Target: barstar family protein, from Bacteroidaceae; the stretch used here may be one domain of it.

Target sequence: MKIIILNGKEQKTPTEVYNYIYEQLNDGYLLGKNAYALWDFLTTGVERPFKIKWINTEFFAQNNPQDFELLKELFNKLVNFDIEMKLDKKFEFSSNNISD

Starting design, an antibody Fv with heavy and light variable domains: VH: QVQLVQSGAEVKKPGSSVKVSCKASGGTSIFGISGWVRQAPGQGLEWVGSVILIFGLANYARKFQGRVTITADKSSNIAYMELTSLRFEDTAVYYCARRDYIPYGRNKIRAKFAFDVWGQGTTVTVSS VL: QSALTQPPSASGSPGQSVTISCTGTYNDDEGDDLVSWYQQHAGKVPKLMIFEDNERPSGVPDRFSGSKSGNTASLTVSGLQAEDEADYYCSSRDYIKFRTVFGGGTKLTVL

In silico complex, binder last:
């Protein structure tokens, strides 16, 4: 299973998150640096199974609170999308907890 | 057979807003993308934007960025396009259209790149 | 990719073949994303004729065919019939921003 580790100490901006995911999953070719393009890529461009694990999220969320919530929502909705599509192998997502 | 039925014609003044609805009926899938395409009188087709139905996330043509909002209500199977700060050149027929995500093999998903189901169109006229 | 260029018009006699081109603005060897073609009769809604460069939806006659080479897609209508007189639009998606683009359209006249 391919596992992509997002690290809030390393990817500090939304653009850095998009670029890192694309570098890990798509031969370095740059796709759109927005959530719509990321959703389309992760749904149709990546064979299951694969996982995204997001660590040190507080360092990203601090400076990018709206993008953090958007990307968390995207990953959680993709988990549910694969379940509802009844795929044999699925996308998985985990992150460290950030207390409110 | 899926059908897309749009709200009725609108006449609007410059500077106002319009909100067009697009209801899917006849056996719909929640795994789809609702697109919006307009056609000014005597002109070609112009993509306005699209929304991922299950997510509610939209993508817009650069020309409309900041003036358009495309949304979806998953529970009612209705998508909406709202265009603000209307101008005379926004006079057009506004179509909603649809494409689906489908399973591809056991571990893949495809989206059709093409809009295969179209609504009847909604004429929006911007005049003084 | 921000624009798709089509000839403004094309024509042919019944029984002939006509090819309509659709060219991306930038010529890289990668080309644009997958191309679709739409037919629109005067006063009617658009109808999908070709998707994924060369696939036909159910109910579209096989005299409509699509191809793509480099940054140019082509729609060929063979055995031309009077009812084929319509506007034809190509469409693709900018794979960078995932935005949809339509060509300017081609008016096909059957002589």
């Amino acid at each position: 299973m391919k596992i992509i580790i997002l690290n809030g100490k390393e990817q500090k901006t939304p653009t850095e998150v998009y670029n890192y995911i694309y570098e890990q999953l798509n031969d370095g070719y740059l796709l759109g640096k927005n959530a719509y393009a990321l959703w389309d890529f992760l749904t149709t461009g990546v064979e299951r199974p694969f996982k995204i694990k997001w660590i040190n999220t507080e360092f990203f969320a601090q400076n990018n609170p709206q993008d953090f919530e958007l990307l968390k929502e995207l990953f959680n909705k993709l988990v549910n999308f694969d379940i509802e599509m009844k795929l044999d192998k699925k996308f998985e997502f985990s992150s460290n907890n950030i207390s409110d | 057979q899926v059908q897309l039925v749009q709200s009725g014609a609108e006449v609007k003044k410059p500077g106002s807003s319009v909100k067009v609805s697009c209801k899917a009926s006849g056996g719909t899938s929640i795994f789809g993308i609702s697109g919006w395409v307009r056609q000014a009188p005597g002109q070609g087709l112009e993509w306005v934007g699209s929304v991922i139905l299950i997510f509610g996330l939209a993508n817009y043509a650069r020309k409309f960025q900041g003036r358009v909002t495309i949304t979806a209500d998953k529970s009612s199977n209705i998508a909406y396009m709202e265009l603000t700060s209307l101008r005379f050149e926004d006079t057009a027929v506004y179509y909603c259209a649809r494409r689906d995500y489908i399973p591809y093999g056991r571990n893949k998903i495809r989206a059709k790149f093409a809009f295969d189901v179209w609504g009847q169109g909604t004429t929006v006229t911007v005049s003084s | 990719q921000s624009a798709l260029t089509q000839p403004p018009s094309a024509s042919g006699s019944p029984g002939q073949s006509v090819t309509i081109s659709c060219t991306g603005t930038y010529n890289d060897d990668e080309g644009d994303d997958l191309v679709s073609w739409y037919q629109q009769h005067a006063g009617k809604v658009p109808k999908l004729m070709i998707f994924e460069d060369n696939e036909r939806p159910s109910g579209v006659p096989d005299r409509f065919s699509g191809s793509k080479s480099g940054n140019t897609a082509s729609l060929t209508v063979s055995g031309l019939q009077a009812e084929d007189e319509a506007d034809y639009y190509c469409s693709s998606r900018d794979y960078i921003k995932f935005r949809t683009v339509f060509g300017g359209g081609t008016k096909l006249t059957v002589l």

Residues are numbered sequentially along each chain shown. Every structure and outcome below was computed by a prediction model, not measured, and real binding may differ.

## Round 1: heavy I54V

The change was I54V in CDR-H2 of the heavy chain. The isoleucine lay against W39 and F81 of the target. By the score, the variant came out level with the starting design, which stayed the working design. V54 kept W39 but lost F81, while heavy R99 gained a salt bridge with target D40. Valine is only slightly smaller and just as greasy, which probably explains the small effect.

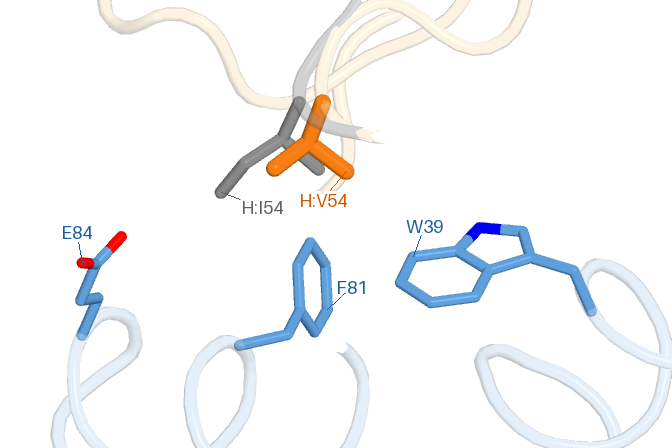
Heavy I54V, with the old side chain in gray, the new one in orange and target residues W39, F81 and E84 in blue. Here and below, any dashes link polar atoms that lie close in one sampled model; only those that persist from model to model count as bonds in the text.

## Round 2: heavy R106K

Heavy R106, in CDR-H3, touched target D88 and shared a backbone-to-backbone H-bond with it. The change was R106K. The predicted affinity was essentially unchanged, and the working design stayed as it was. K106 kept both contacts and added a salt bridge with D88. Both side chains are positively charged, so the swap probably altered little that mattered.

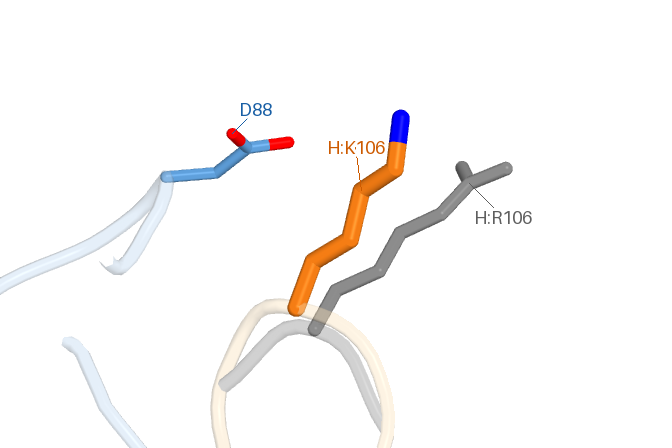
Heavy R106K beside target residue D88.

## Round 3: heavy I52P/Y101V, light E30D

Three changes came together. Heavy I52 (CDR-H2) sat against target Y36 and W39. Heavy Y101 (CDR-H3) made an H-bond to W39 and lay against T44 and F81. Light E30 (CDR-L1) only grazed Y29. The modelled interface deteriorated sharply, and the trio was dropped. P52 kept its two neighbors, V101 kept only F81, and D30 had no lasting contact. New contacts from heavy R99, I109 and A111 did not make up for this. Valine cannot replace tyrosine's H-bond, a likely part of the loss, though the three effects cannot be separated.

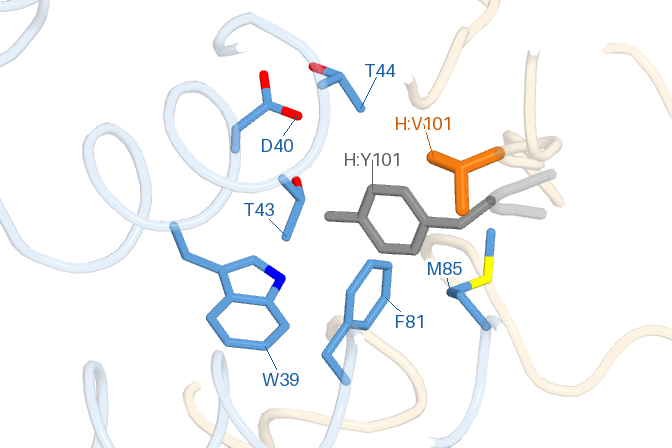
Heavy Y101V, with target residues W39, D40, T43, T44, F81 and M85.

## Round 4: heavy I109V, light I96F/K97D

Heavy I109 (CDR-H3) was buried against target F81, M85 and L87. Light I96 and K97 (CDR-L3) made only marginal contact, I96 with L30, L31 and G32, and K97 with N34. With all three changed, the variant scored below the working design, which was retained. V109 kept all three neighbors, F96 gained a backbone-to-backbone H-bond with G32, and D97 touched nothing steadily. These contacts do not explain the drop.

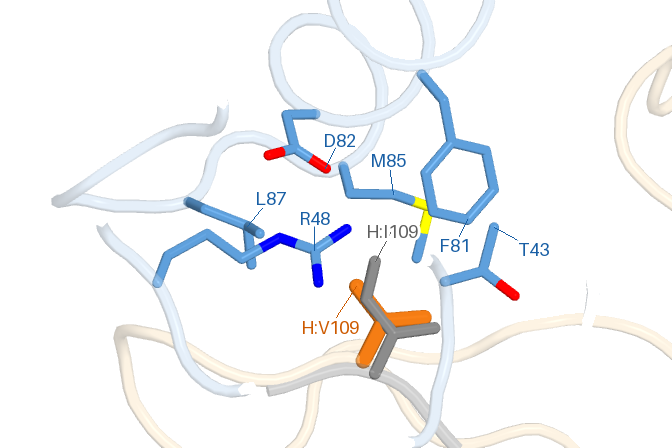
Heavy I109V, with target residues T43, R48, F81, D82, M85 and L87.

## Round 5: heavy S50Y/N107G, light K97I

Heavy S50 (CDR-H2) brushed target Y36. Heavy N107 (CDR-H3) shared a backbone-to-backbone H-bond with R48 and lay against R48 and K89. Light K97 was at the edge, near N34. The set was far inferior by the score and was not carried forward. Y50 gained an H-bond and fuller contact with Y36. G107 kept its backbone H-bond but lost its side-chain contacts, I97 touched nothing steadily, and the neighboring heavy R106 lost its backbone H-bond with D88. Glycine has no side chain to fill the space asparagine held, which may have contributed.

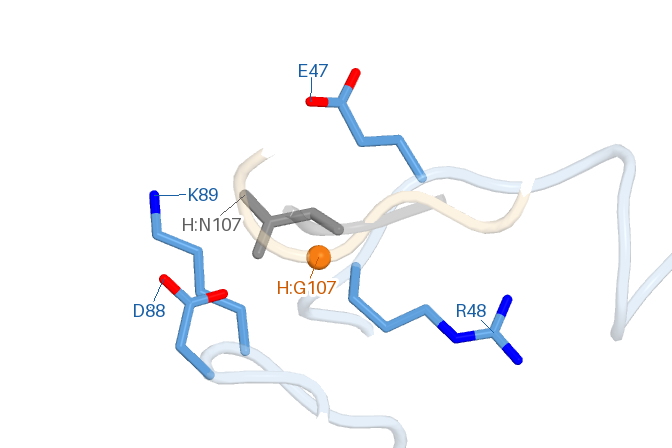
Heavy N107G, with target residues E47, R48, D88 and K89.

## Round 6: heavy Y101L

This round changed heavy Y101 alone, the residue with an H-bond to target W39 and contacts with T44 and F81. Predicted affinity was lower, and the working design kept its tyrosine. L101 still touched F81, but the H-bond and the T44 contact were gone. Heavy R99 again formed a salt bridge with D40, without rescuing the score. Leucine's side chain cannot form an H-bond, so the lost link to W39 is the likeliest reason.

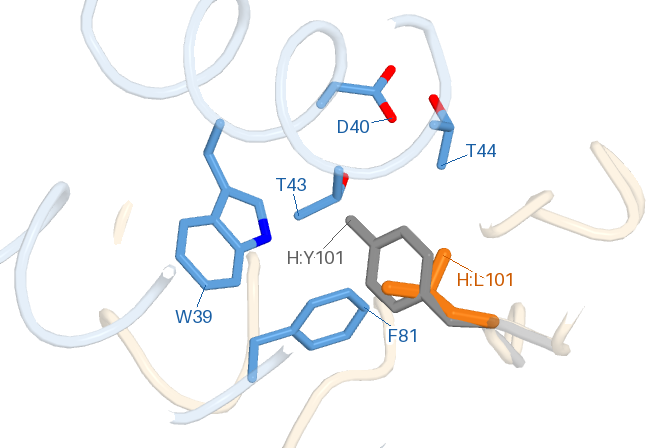
Heavy Y101L, with target residues W39, D40, T43, T44 and F81.

## Round 7: heavy F31Y/S50T/R106E

Heavy F31 (CDR-H1) lay against target F81, E84 and M85; S50 brushed Y36; R106 touched D88 and H-bonded to it backbone to backbone. Together, the three changes made the modelled interface deteriorate, and they were set aside. Y31 lost M85, while T50 gained an H-bond to Y36. E106 formed a salt bridge with K89 but brought its negative charge close to D88. That repulsion may have hurt, though F31Y could share the blame.

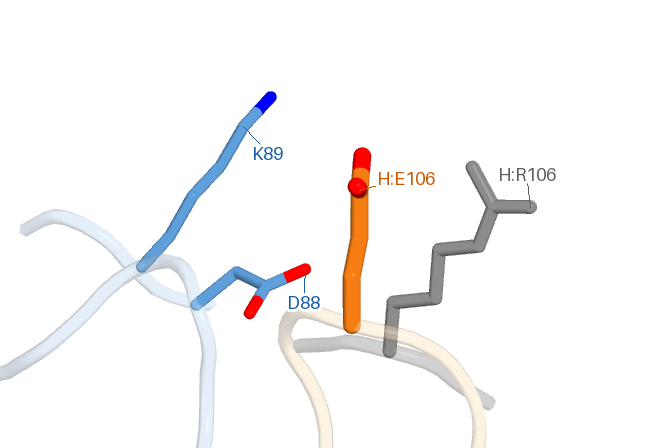
Heavy R106E, with target residues D88 and K89.

## Round 8: heavy I102F/N107S/I109E

All three changes fell in CDR-H3. I102 made slight contact with target M85, N107 engaged R48 and K89, and I109 was buried against F81, M85 and L87. The variant scored far below the working design, which remained in place. The model could not place the new residues reliably, so no new contacts can be read. A charged glutamate in a greasy pocket is a plausible cause, but the changes were not tested separately.

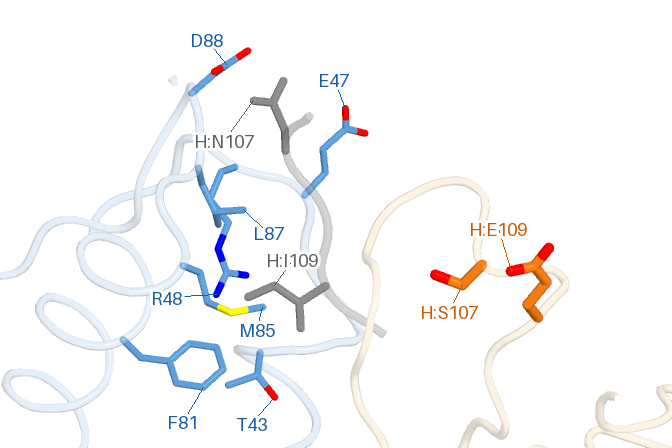
Heavy I109E and N107S laid onto the earlier design's pose, with target residues T43, E47, R48, F81, M85, L87 and D88.

## Round 9: heavy S34T

Heavy S34 (CDR-H1) had no steady contact with the target. Changing it to threonine gave a variant inferior by the score, so serine stayed. T34 made no steady contact either. Elsewhere, heavy I54 exchanged W39 for K77, and light I96 gained L30. An indirect effect through the heavy chain is possible, but the contacts do not settle the cause.

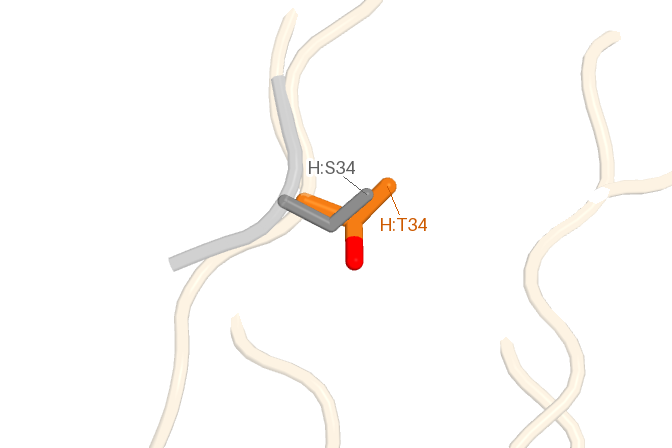
Heavy S34T, where no target residue lies close enough to be drawn.

## Round 10: heavy I52Y

Heavy I52 lay against target Y36 and W39, and here it became tyrosine with nothing else altered. Predicted affinity was much lower, and isoleucine was kept. The model gave no dependable position for Y52, so its contacts are unknown. Tyrosine is much bulkier than isoleucine, and the space may not admit it.

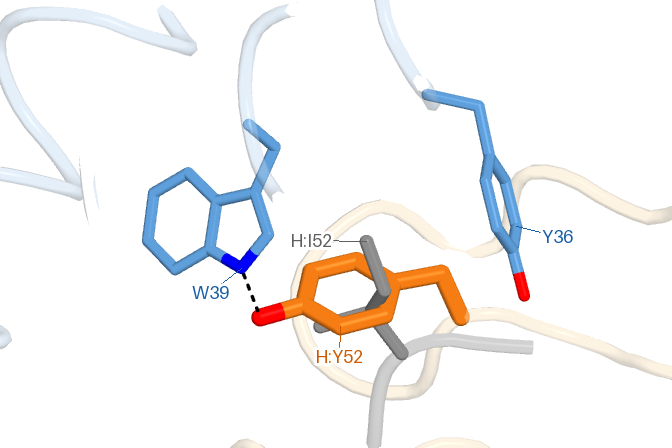
Heavy I52Y, with target residues Y36 and W39.

## Round 11: heavy N59R/K108M, light Y95R

Heavy N59 (CDR-H2) rested on target Y36, heavy K108 (CDR-H3) on E47, and light Y95 (CDR-L3) skimmed L31 and G32. The combination scored below the working design and was not adopted. R59 and M108 kept their neighbors, and R95 added only a glancing touch to Y29. Methionine has no charge to offer the acidic E47, which may have mattered, but the trio cannot be untangled.

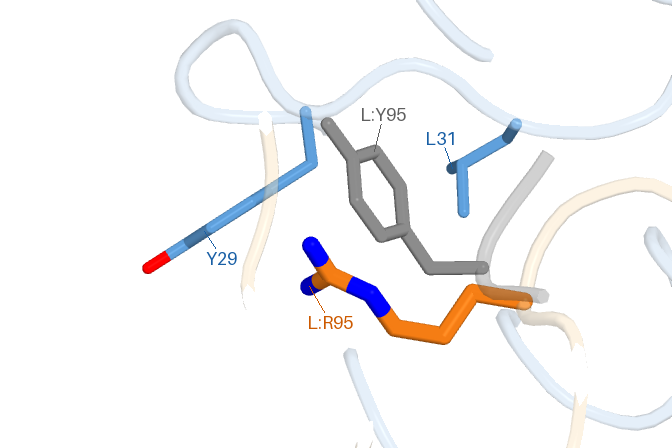
Light Y95R, with target residues Y29 and L31.

## Round 12: heavy P103R/I109A, light F98L

Heavy P103 lay against target M85, heavy I109 against F81, M85 and L87, and light F98 (CDR-L3) against Y36, A37 and D40. With all three changed, the modelled interface improved, and the trio became the new working design. R103 kept M85 and gained a salt bridge with D88. A109 lost L87 but gained a backbone-to-backbone H-bond with G45. L98 kept all its neighbors. Heavy F31 also reached W39 and N80, and heavy S29 formed an H-bond to E84, while I54 lost W39 and Y101 lost T44. The opposite charges of R103 and D88 are a likely help, but no single change can take the credit.

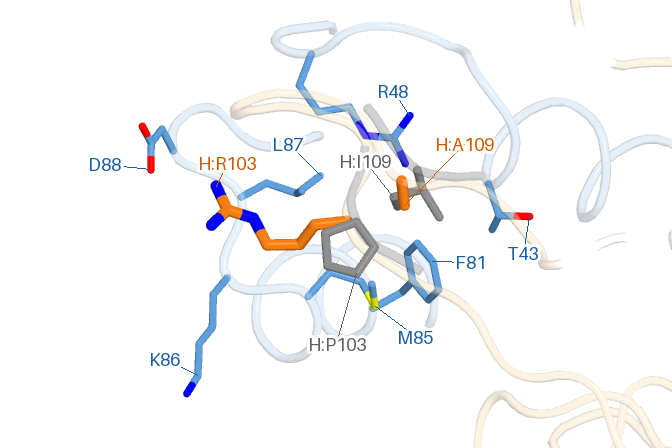
Heavy I109A and P103R, with target residues T43, R48, F81, M85, K86, L87 and D88.

## Round 13: heavy F55L

Heavy F55 (CDR-H2) touched target W39, E73, L74 and K77. Replaced by leucine, it gave a variant superior by the score, and L55 joined the working design. L55 kept W39, E73 and L74 but gave up K77. Nearby, I54 regained W39 and L57 gained L70, while the backbone H-bond from heavy A111 to T44 was lost. Leucine is smaller and still greasy, so it may have let its neighbors settle closer.

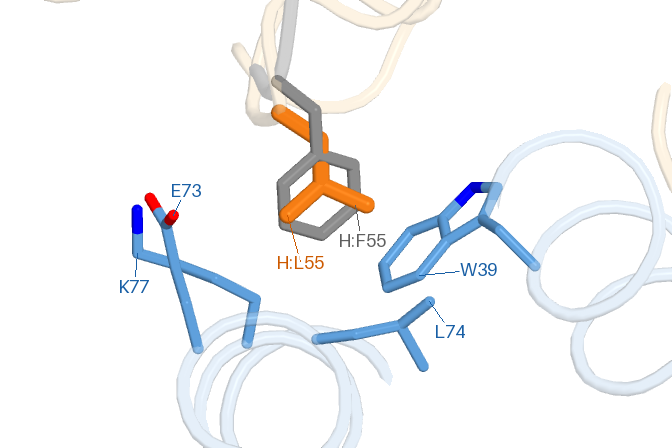
Heavy F55L, with target residues W39, E73, L74 and K77.

## Round 14: heavy F113R

Heavy F113, late in CDR-H3, only skirted target T44. The change to arginine left the score nearly where it was, and phenylalanine was kept. R113 touched T44 just as lightly. A residue this peripheral probably has little influence.

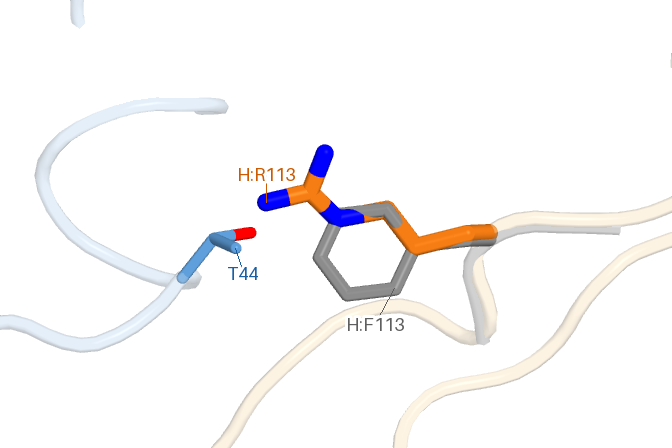
Heavy F113R, with target residue T44.

## Round 15: heavy S34V/R106P, light N54S

Neither heavy S34 nor light N54 (CDR-L2) had steady target contact; heavy R106 touched D88 and held its backbone H-bond. The three changes together scored on a par with the working design, which was not replaced. V34 and S54 still made no steady contact, and P106 kept both links to D88. The arginine side chain therefore seems to add little here.

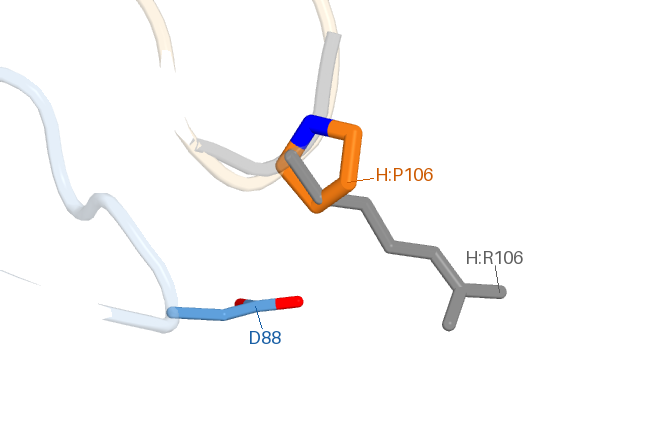
Heavy R106P, with target residue D88.

## Round 16: heavy L55P/R106Y, light I96R

Heavy L55 lay against target W39, E73 and L74, R106 against D88, and light I96 grazed G32. Once all three were changed, predicted affinity was lower, and the working design stood. P55 kept W39 and picked up K77 but lost E73 and L74. Y106 kept both D88 contacts, and R96 settled on L30. Heavy I54 lost W39 and L57 lost L70. Proline is stiffer than leucine and may fit this spot less well, though the others may have contributed.

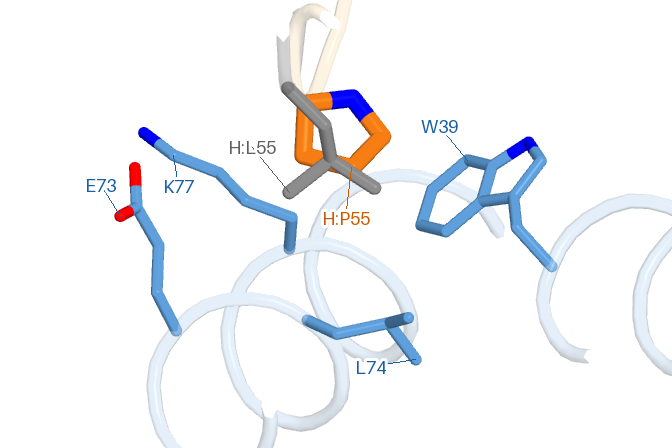
Heavy L55P, with target residues W39, E73, L74 and K77.

## Round 17: heavy K108R/R110K/A111L

In CDR-H3, K108 touched target G45 and E47, R110 touched T44 and shared a backbone-to-backbone H-bond with T43, and A111 grazed T43 and T44. Changing all three made no real difference to the score, and none was kept. R108 formed a salt bridge with E47, K110 lost its H-bond with T43, and L111 made light contact with D40 and T44. The gain and the loss may have offset each other.

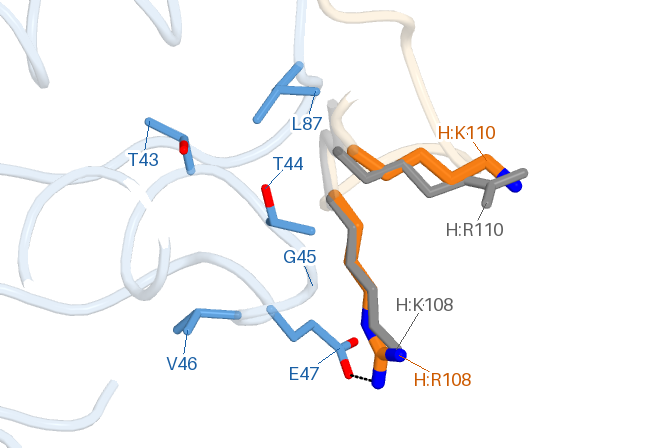
Heavy K108R and R110K, with target residues T43, T44, G45, V46, E47 and L87.

## The final design

The overall best was the working design from round 13, carrying heavy F55L/P103R/I109A and light F98L. It scored far above the starting design.

Final design, heavy and light variable domains: VH: QVQLVQSGAEVKKPGSSVKVSCKASGGTSIFGISGWVRQAPGQGLEWVGSVILILGLANYARKFQGRVTITADKSSNIAYMELTSLRFEDTAVYYCARRDYIRYGRNKARAKFAFDVWGQGTTVTVSS VL: QSALTQPPSASGSPGQSVTISCTGTYNDDEGDDLVSWYQQHAGKVPKLMIFEDNERPSGVPDRFSGSKSGNTASLTVSGLQAEDEADYYCSSRDYIKLRTVFGGGTKLTVL

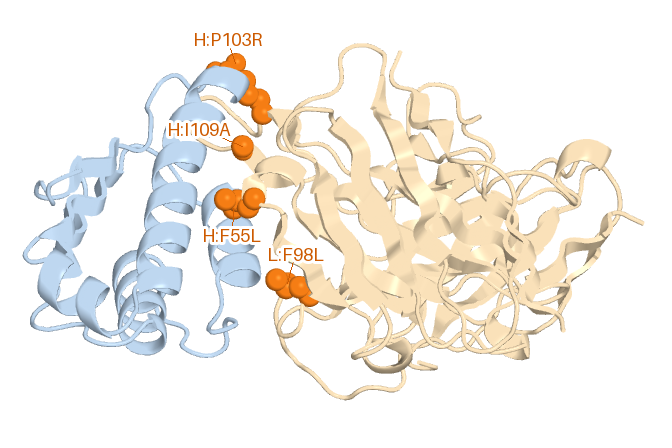
The whole final complex, with the target in pale blue, the binder in pale orange and the side chains that differ from the start as orange spheres.

## What this target wants from a binder

The predictions favor a greasy heavy-chain surface over target Y36, W39, F81 and M85. At heavy 52, keep isoleucine: tyrosine alone was far worse, and proline failed in a group. At 54, isoleucine and valine were equivalent. At 55, leucine surpassed phenylalanine, while proline did poorly in company.

Heavy Y101 should stay, since its H-bond to W39 disappeared with leucine, which scored lower alone, and with valine in a losing group. At 109, a small greasy residue looks suitable: alanine was part of a winning trio, whereas glutamate belonged to a very poor one.

Charge matters at the rim. Arginine at heavy 103 can pair with D88, though its benefit was never isolated. At 106, the backbone link to D88 seems to matter more than the side chain, but a negative charge there is a risk. Positive residues at 108 suit E47. Heavy N107 is best left alone, as both groups that replaced it did badly. Light R93, paired with D40, was never varied, so its importance remains untested.

Finally, distance from the target does not guarantee freedom: threonine at heavy 34 lowered the score without touching the target, although valine was tolerated in a group.